The target is an N-acetyltransferase domain-containing protein from Zhouia, possibly a single domain of it.

Target sequence: MRFLTVLHLNEKEKLQLIELWNEVYPDILQFKSTYEFDKYLSKLKDVRHTLLFDDANDIKGWFADFLRNDERWFVMMVSSDLQGQGYGSSFLNEAKKHFDSLSGWVICEHEYTKKNGKPYKPPVEFYEKNDFMLYPEVIFETDVLKTVKMQWKKN

Starting minibinder: MRSRRRRRRRRFLKRRIDGKDVPIVVDETDDFVIVELFIGGKLVARFRSRNRDPSTDAVIEQALDFLELILRDR

Here is the predicted structure of the unmutated complex.
Amino acid sequence: MRFLTVLHLNEKEKLQLIELWNEVYPDILQFKSTYEFDKYLSKLKDVRHTLLFDDANDIKGWFADFLRNDERWFVMMVSSDLQGQGYGSSFLNEAKKHFDSLSGWVICEHEYTKKNGKPYKPPVEFYEKNDFMLYPEVIFETDVLKTVKMQWKKN
Amino acid sequence: MRSRRRRRRRRFLKRRIDGKDVPIVVDETDDFVIVELFIGGKLVARFRSRNRDPSTDAVIEQALDFLELILRDR
Repeated sequence: MRFLTVLHLNEKEKLQLIELWNEVYPDILQFKSTYEFDKYLSKLKDVRHTLLFDDANDIKGWFADFLRNDERWFVMMVSSDLQGQGYGSSFLNEAKKHFDSLSGWVICEHEYTKKNGKPYKPPVEFYEKNDFMLYPEVIFETDVLKTVKMQWKKN
Repeated sequence: MRSRRRRRRRRFLKRRIDGKDVPIVVDETDDFVIVELFIGGKLVARFRSRNRDPSTDAVIEQALDFLELILRDR
């Protein structure tokens, strides 16, 4: 397992990240094509991608951090077979070296199903263990999705 | 006056996204900004944030960016 930070993703990396995204997030958030993923990526300012590769050079994790509203925001995913092994904390610890805060969305309501039929479990406890605070007054919601802001701040 | 701050201000805006007019309702209180986005008269997204952190305009732009992602399959 090795980490690599890049400023842009090639086509092979995008395809593998779409597969990983569609594996670990709720079905309602799936990307159907590289065009949709590219559209998402095009909205991110000053983005950095940190990729986790296995020994076969397949992508098993992704941490993207970017500038939004003068804050450093991020999105992170780790493949299901590697979850609970400290890789998520490793991504956060590396990003914390570079920034005074990290902000993100965490899903807080509704029951969701992953592609494999198993329930999606929001990682609230994981982020709290990594010194994130929830801001339940800062909400994004649709008729099918509700998220709240979470943030880590450097002491 | 019961308060030095306005208790609630409601604004109506419209933005054009992918050839569609998207009505936007912005409710602003001393503490919160709520942005609601509509397609075909239906509420499709709602964003709530603390007032002045970020600014109301930044809240609106973030809500529009999320709405564009939701509309990606048209």

All structures and binding outcomes described here are computed predictions, and none has been measured experimentally.

The first round makes two changes to the binder, F66L in its helix and D73P in its C-terminal loop. The starting design cannot be placed reliably on the target, so neither old residue has known contacts. The pair is expected to enhance affinity, and the result becomes the working design. Leu66 lies against the target's Trp105 and Phe140, while Pro73 grazes its Lys32 and Glu36. Leucine plausibly suits this aromatic patch, but the two contributions cannot be separated.

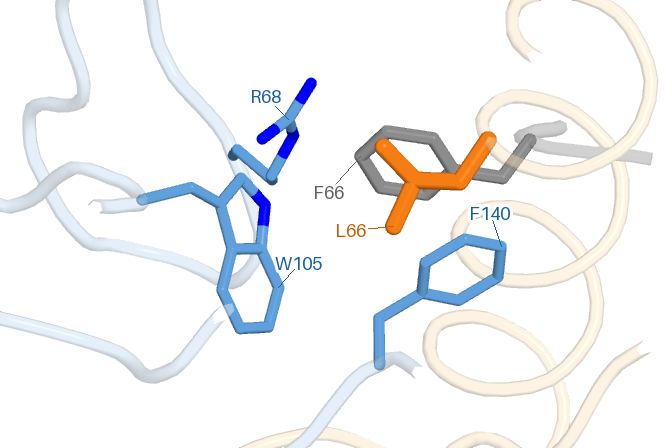
F66L is shown with the old side chain in gray, the new one in orange and the target's Arg68, Trp105 and Phe140 in blue. Only one of the repeated predictions is pictured each time, with dashes for its possible hydrogen bonds; some don't hold up in repeat predictions, and the text doesn't count them.

The second round combines D18K, at a loop position with no lasting target contact, and S49N, where a serine in the binder's fourth strand brushes the target's Val138. An enhancement of affinity is expected, and both are kept. Lys18 makes no stable contact in this model, but the larger Asn49 rests against Val138. The binder's Phe47 and Ile70 also settle onto the target's Ile139 and Thr142, respectively, although its Phe32 leaves the target's Glu137 and its Arg72 approaches the like-charged target Lys32. Closer packing may explain the gain.

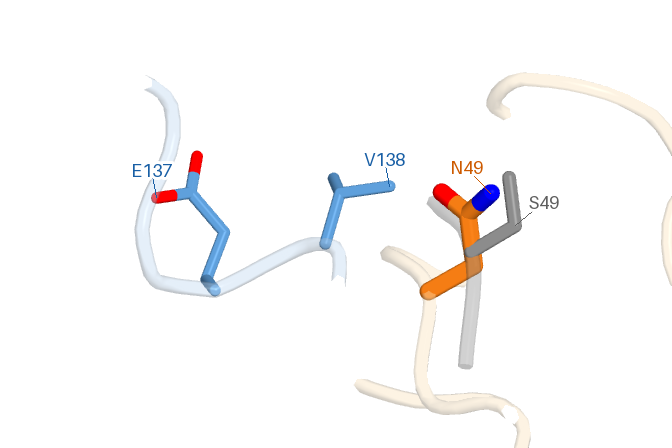
S49N is shown beside the target's Glu137 and Val138.

Next comes R48L, in the same strand, where the binder's Arg48 forms a backbone hydrogen bond with the target's Ile139. This change is expected to reduce affinity and is dropped. Leu48 keeps the bond and adds packing on Ile139, but the binder's Arg50 loses its salt bridge to the target's Glu137. That loss may outweigh both the packing and the departure of the binder's Asp53 from the like-charged target Glu71.

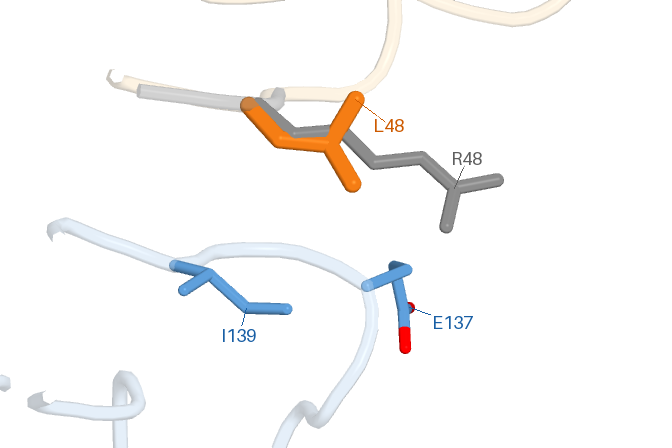
R48L is shown with the target's Glu137 and Ile139.

Round four tests P54V, replacing a binder loop proline that sits against the target's Asn69. Affinity is expected to fall, so the proline stays. Valine only skims Asn69, and the binder's Phe47 comes away from the target's Val138 and Ile139, while its Phe32 returns to Glu137. In this sequence, the rigid proline may help hold the preceding strand in place.

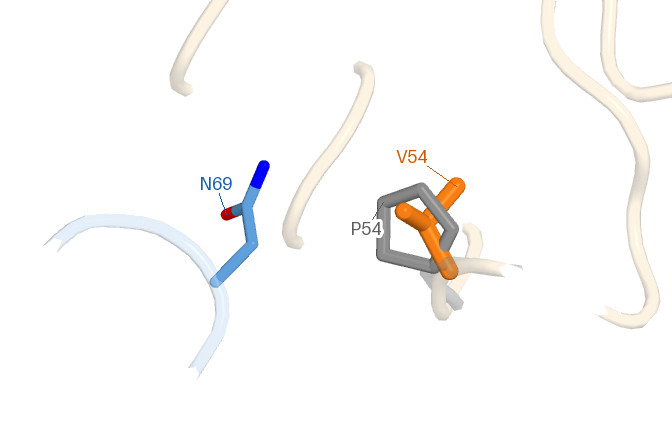
P54V is shown next to the target's Asn69.

The fifth round joins R48L to two helix changes, T56A and I70V. The binder's Arg48 has its backbone bond to the target's Ile139, Thr56 has no regular partner, and Ile70 lies on the target's Leu29 and Thr142. The combination is expected to reduce affinity and is set aside. Leu48 again bonds to and packs against Ile139, but the binder's Phe47 loses contact with that residue. Ala56 stays clear of the target, and Val70 only grazes Leu29, Phe140, Thr142 and Leu145. R48L is a reasonable suspect, given its result alone.

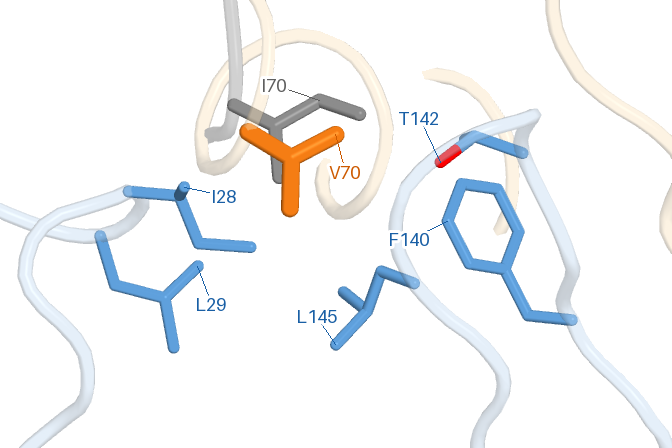
I70V is shown among the target's Ile28, Leu29, Phe140, Thr142 and Leu145.

Round six takes I70V by itself, shortening the side chain that rests on the target's Leu29 and Thr142. It is expected to enhance affinity and enters the working design. Val70 still packs against Leu29, though no longer against Thr142, and the binder's Glu68 now meets the target's Lys39. The smaller side chain may let the helix seat more closely. The previous round's loss therefore probably arose from the accompanying changes.

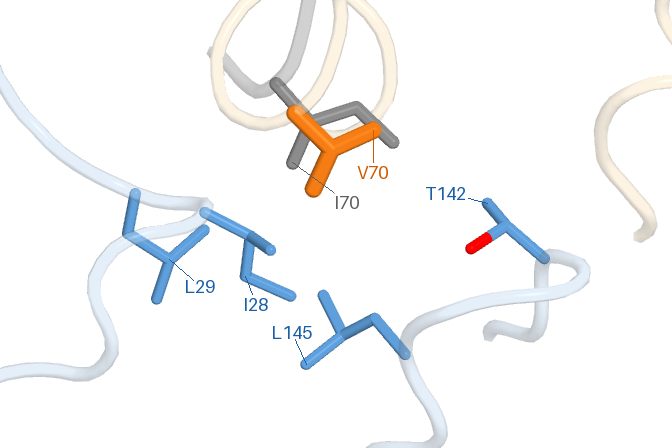
I70V is shown with the target's Ile28, Leu29, Thr142 and Leu145.

In round seven, P23L and P54V replace two binder prolines. Pro23, in the second strand, has no persistent target contact, whereas Pro54 lies against the target's Asn69. A large reduction in affinity is expected, and neither change is kept. Leu23 stays off the target and Val54 maintains the Asn69 contact. The binder's Phe47 again leaves Ile139, yet its Arg46 gains a salt bridge to the target's Glu141, and its Phe32 and Arg48 reach Glu137. These contacts do not explain so large a loss; a disturbed binder fold is one possibility.

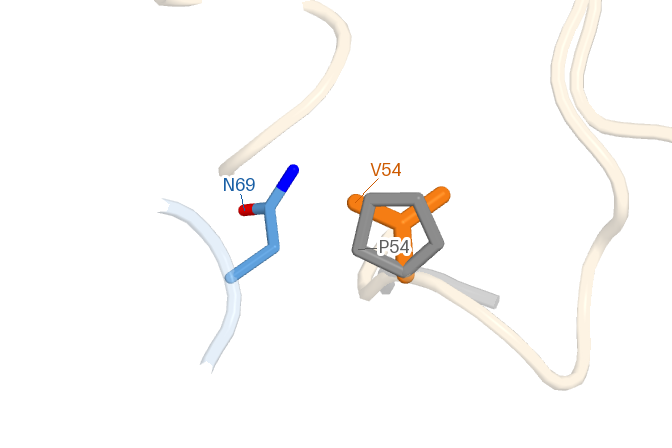
P54V is shown against the target's Asn69.

The eighth round combines R48L, R50G and D53R. The binder's Arg48 bonds to the backbone of the target's Ile139. In the following loop, Arg50 packs and forms a salt bridge with the target's Glu137, and Asp53 sits near the like-charged target Glu71. Together the changes are expected to enhance affinity, and all are carried forward. Leu48 retains its backbone bond, Gly50 makes a new one with Glu137, and Arg53 forms a salt bridge with Glu71. The binder's Arg46 also pairs with the target's Glu141. Turning repulsion into attraction and extending the backbone pairing are both plausible causes. Leu48 may be acceptable now because the Glu137 contact no longer relies on an arginine side chain.

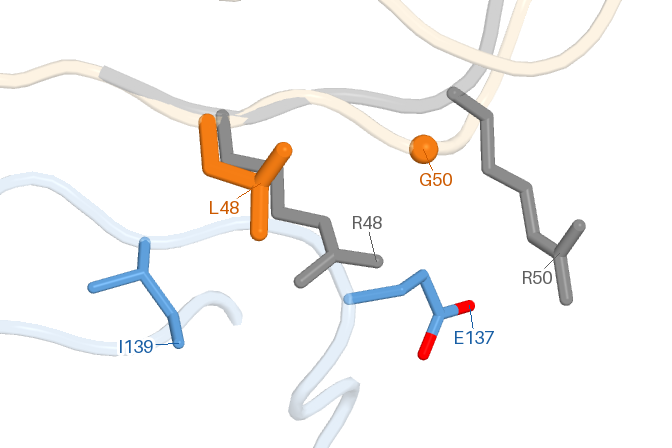
R48L and R50G are shown alongside the target's Glu137 and Ile139.

Round nine introduces R7K, K42R and N51D. The binder's Arg7 and Lys42 have no consistent partners, while its loop residue Asn51 lightly touches the target's Glu137, Val138 and Lys149. Affinity is expected to stay about the same, and the working design is unchanged. Lys7 and Arg42 remain unengaged. Asp51 forms a salt bridge with Lys149 but lies near the target's acidic Glu71, and the binder's Arg53 comes close to Lys149. Attraction and repulsion may cancel.

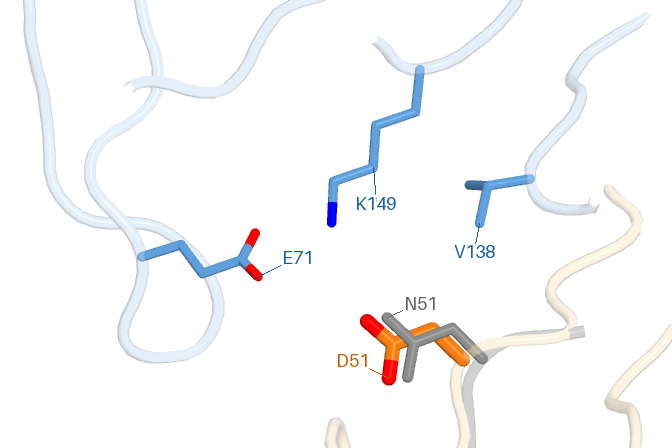
N51D is shown with the target's Glu71, Val138 and Lys149.

The tenth round brings together N51D, P54V and R72P. The binder's Asn51 has the same light contacts, and Pro54 rests on the target's Asn69. Arg72, in the C-terminal loop, hydrogen bonds to the backbone of the target's Asp27 but sits near its positively charged Lys32. This set is expected to enhance affinity and is adopted. Asp51 again pairs with Lys149 while lying near Glu71, and Val54 packs on Asn69. Pro72 makes no lasting contact, but neighboring Pro73 now lies firmly against the target's Lys32 and Glu36. Relieving repulsion at the tail is a likely contributor, since neither of the other changes has shown a benefit before, although R72P is not tested alone.

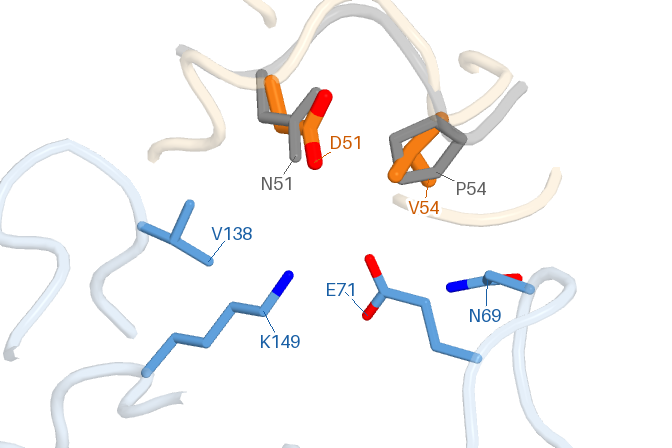
N51D and P54V are shown with the target's Asn69, Glu71, Val138 and Lys149.

Round eleven makes R6E in the binder's N-terminal loop and E36D in its third strand, where neither residue holds a target contact. No appreciable change in affinity is expected, and the pair is not retained. The new residues are equally unengaged, which probably explains why even a charge reversal matters little.

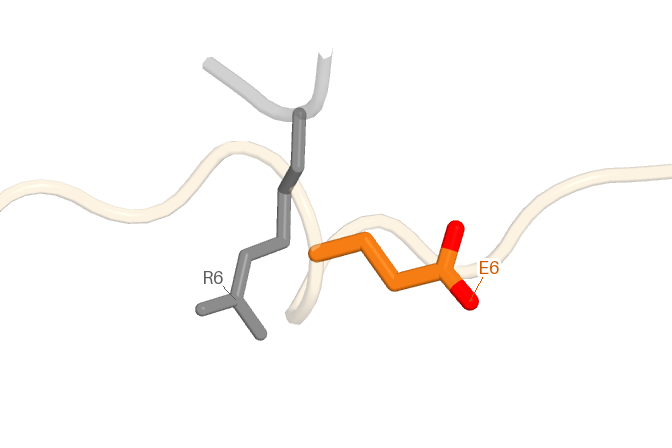
R6E is shown with the old binder laid onto the new pose and no target residue near enough to draw.

R9I, D30E and I34V follow, altering two binder strands and a loop at positions without stable target contacts. Expected affinity is essentially unchanged, so the working design stands. None of the replacements engages the target, and the fold appears to tolerate them.

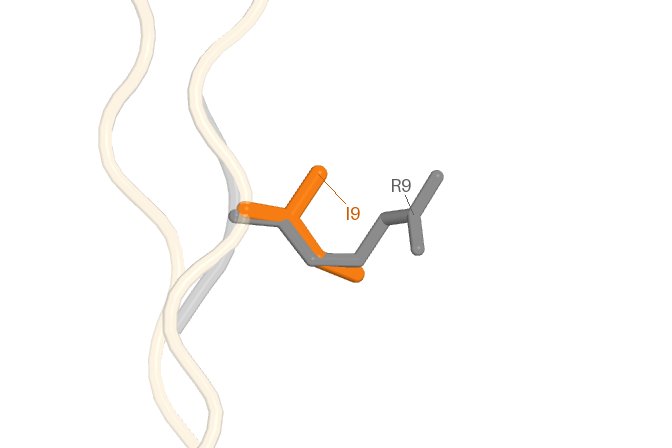
R9I is shown, with no target residue close enough to appear.

The thirteenth round pairs R5G in the N-terminal loop with T56A in the helix, again at binder positions lacking regular partners. The changes are expected to leave affinity much as it is and are not kept. Neither smaller residue makes a contact, suggesting that the original side chains add little to the interface.

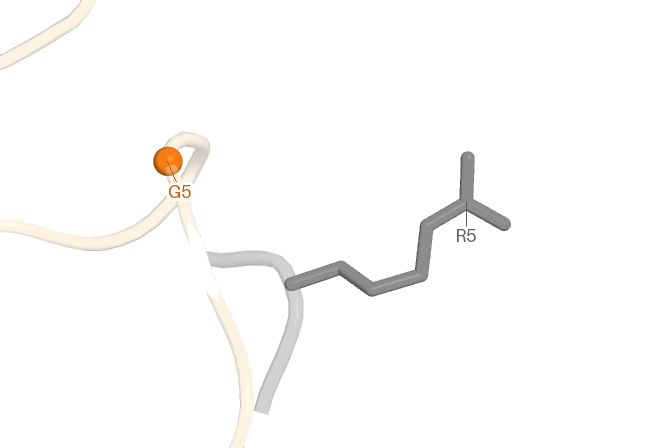
R5G is shown with the old binder superimposed on the new pose and no target residue within drawing range.

Round fourteen tests A45S, L48Y and Q62N. In the binder's fourth strand, Ala45 lies on the target's Phe140 and Leu48 bonds to the backbone of its Ile139. In the helix, Gln62 brushes the target's Arg68, Asn69, Trp73 and Trp105. The set is expected to reduce affinity sharply and is discarded. Ser45 still meets Phe140, and Tyr48 keeps the backbone bond while adding packing on the target's Glu137. Asn62 no longer reaches the tryptophans, and the binder's Pro73 leaves the target's Lys32. A hydroxyl against Phe140, extra bulk at position 48 or the shorter reach of Asn62 could each be responsible.

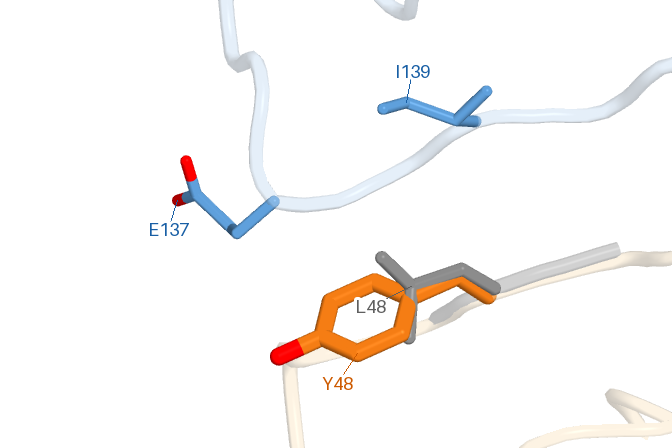
L48Y is shown beside the target's Glu137 and Ile139.

In round fifteen, R9I returns with K20H, at binder strand positions that make no enduring target contact. Affinity is expected to hold roughly level, and neither is adopted. Ile9 and His20 likewise find no partner, consistent with their lying outside the interface.

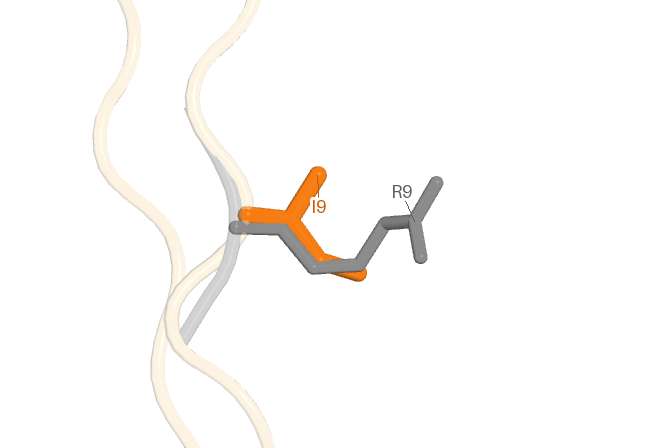
R9I is shown without target residues, as none lies close enough.

Round sixteen tries R15K in the binder's first strand, where the arginine has no stable target contact. Little difference in affinity is expected, and the arginine stays. Lysine preserves the charge and also leaves the target alone.

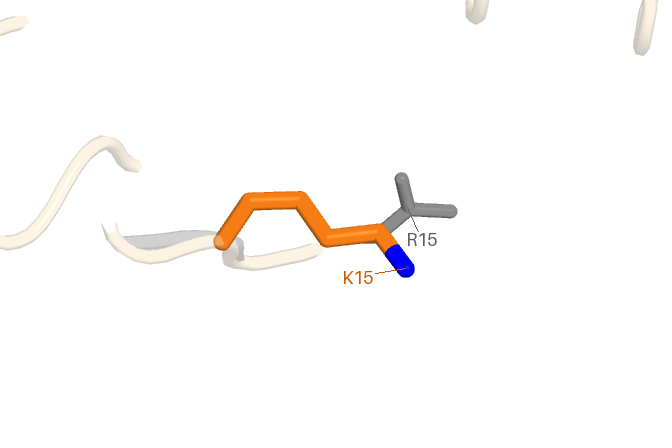
R15K is shown, with no target residue near enough to include.

The best design overall is therefore the one from round ten, which carries D18K, R48L, S49N, R50G, N51D, D53R, P54V, F66L, I70V, R72P and D73P. Its interface is predicted with confidence, and its affinity is expected to be greatly enhanced over the start.

Final minibinder: MRSRRRRRRRRFLKRRIKGKDVPIVVDETDDFVIVELFIGGKLVARFLNGDRRVSTDAVIEQALDLLELVLPPR

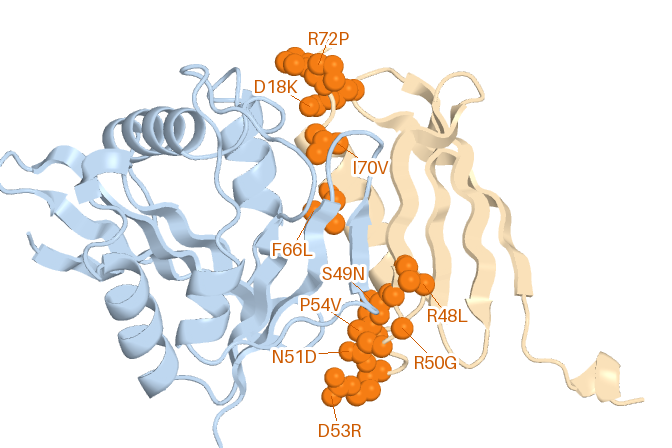
The whole final complex is shown with the target in pale blue, the binder in pale orange and the side chains that differ from the start as orange spheres.

For this target, the predictions favor a binder that lays a strand along the target's residues 137 to 141, with binder positions 46, 48 and 50 making backbone bonds to Glu141, Ile139 and Glu137, respectively. Nonpolar side chains suit the adjoining surface: the binder's Ala45, Phe47 and Leu66 cover the target's Phe140, with the latter two also on Trp105, and Phe47 joins Asn49 on Val138. The binder's Leu69 and compact Val70 meet the target's Phe31 and Leu29, and its Pro73 rests on Lys32 and Glu36.

Around this core, the predictions favor complementary charges. Basic binder residues at 53 and 18 face the target's Glu71 and Glu36, while acidic ones at 65 and 68 meet its Lys43, with 68 also reaching Lys39. The binder's Asp51 pairs with the target's Lys149, at a possible cost from nearby Glu71.

The predictions argue against an acid at binder position 53, a base at 72, and changes that pull Phe47 away from the target's Ile139. They also suggest caution over replacing the binder's Pro23 or altering positions 45, 48 and 62 together. Leu48 and Val54 are each expected to reduce affinity when introduced alone, and appear in improved designs only alongside changes to nearby residues.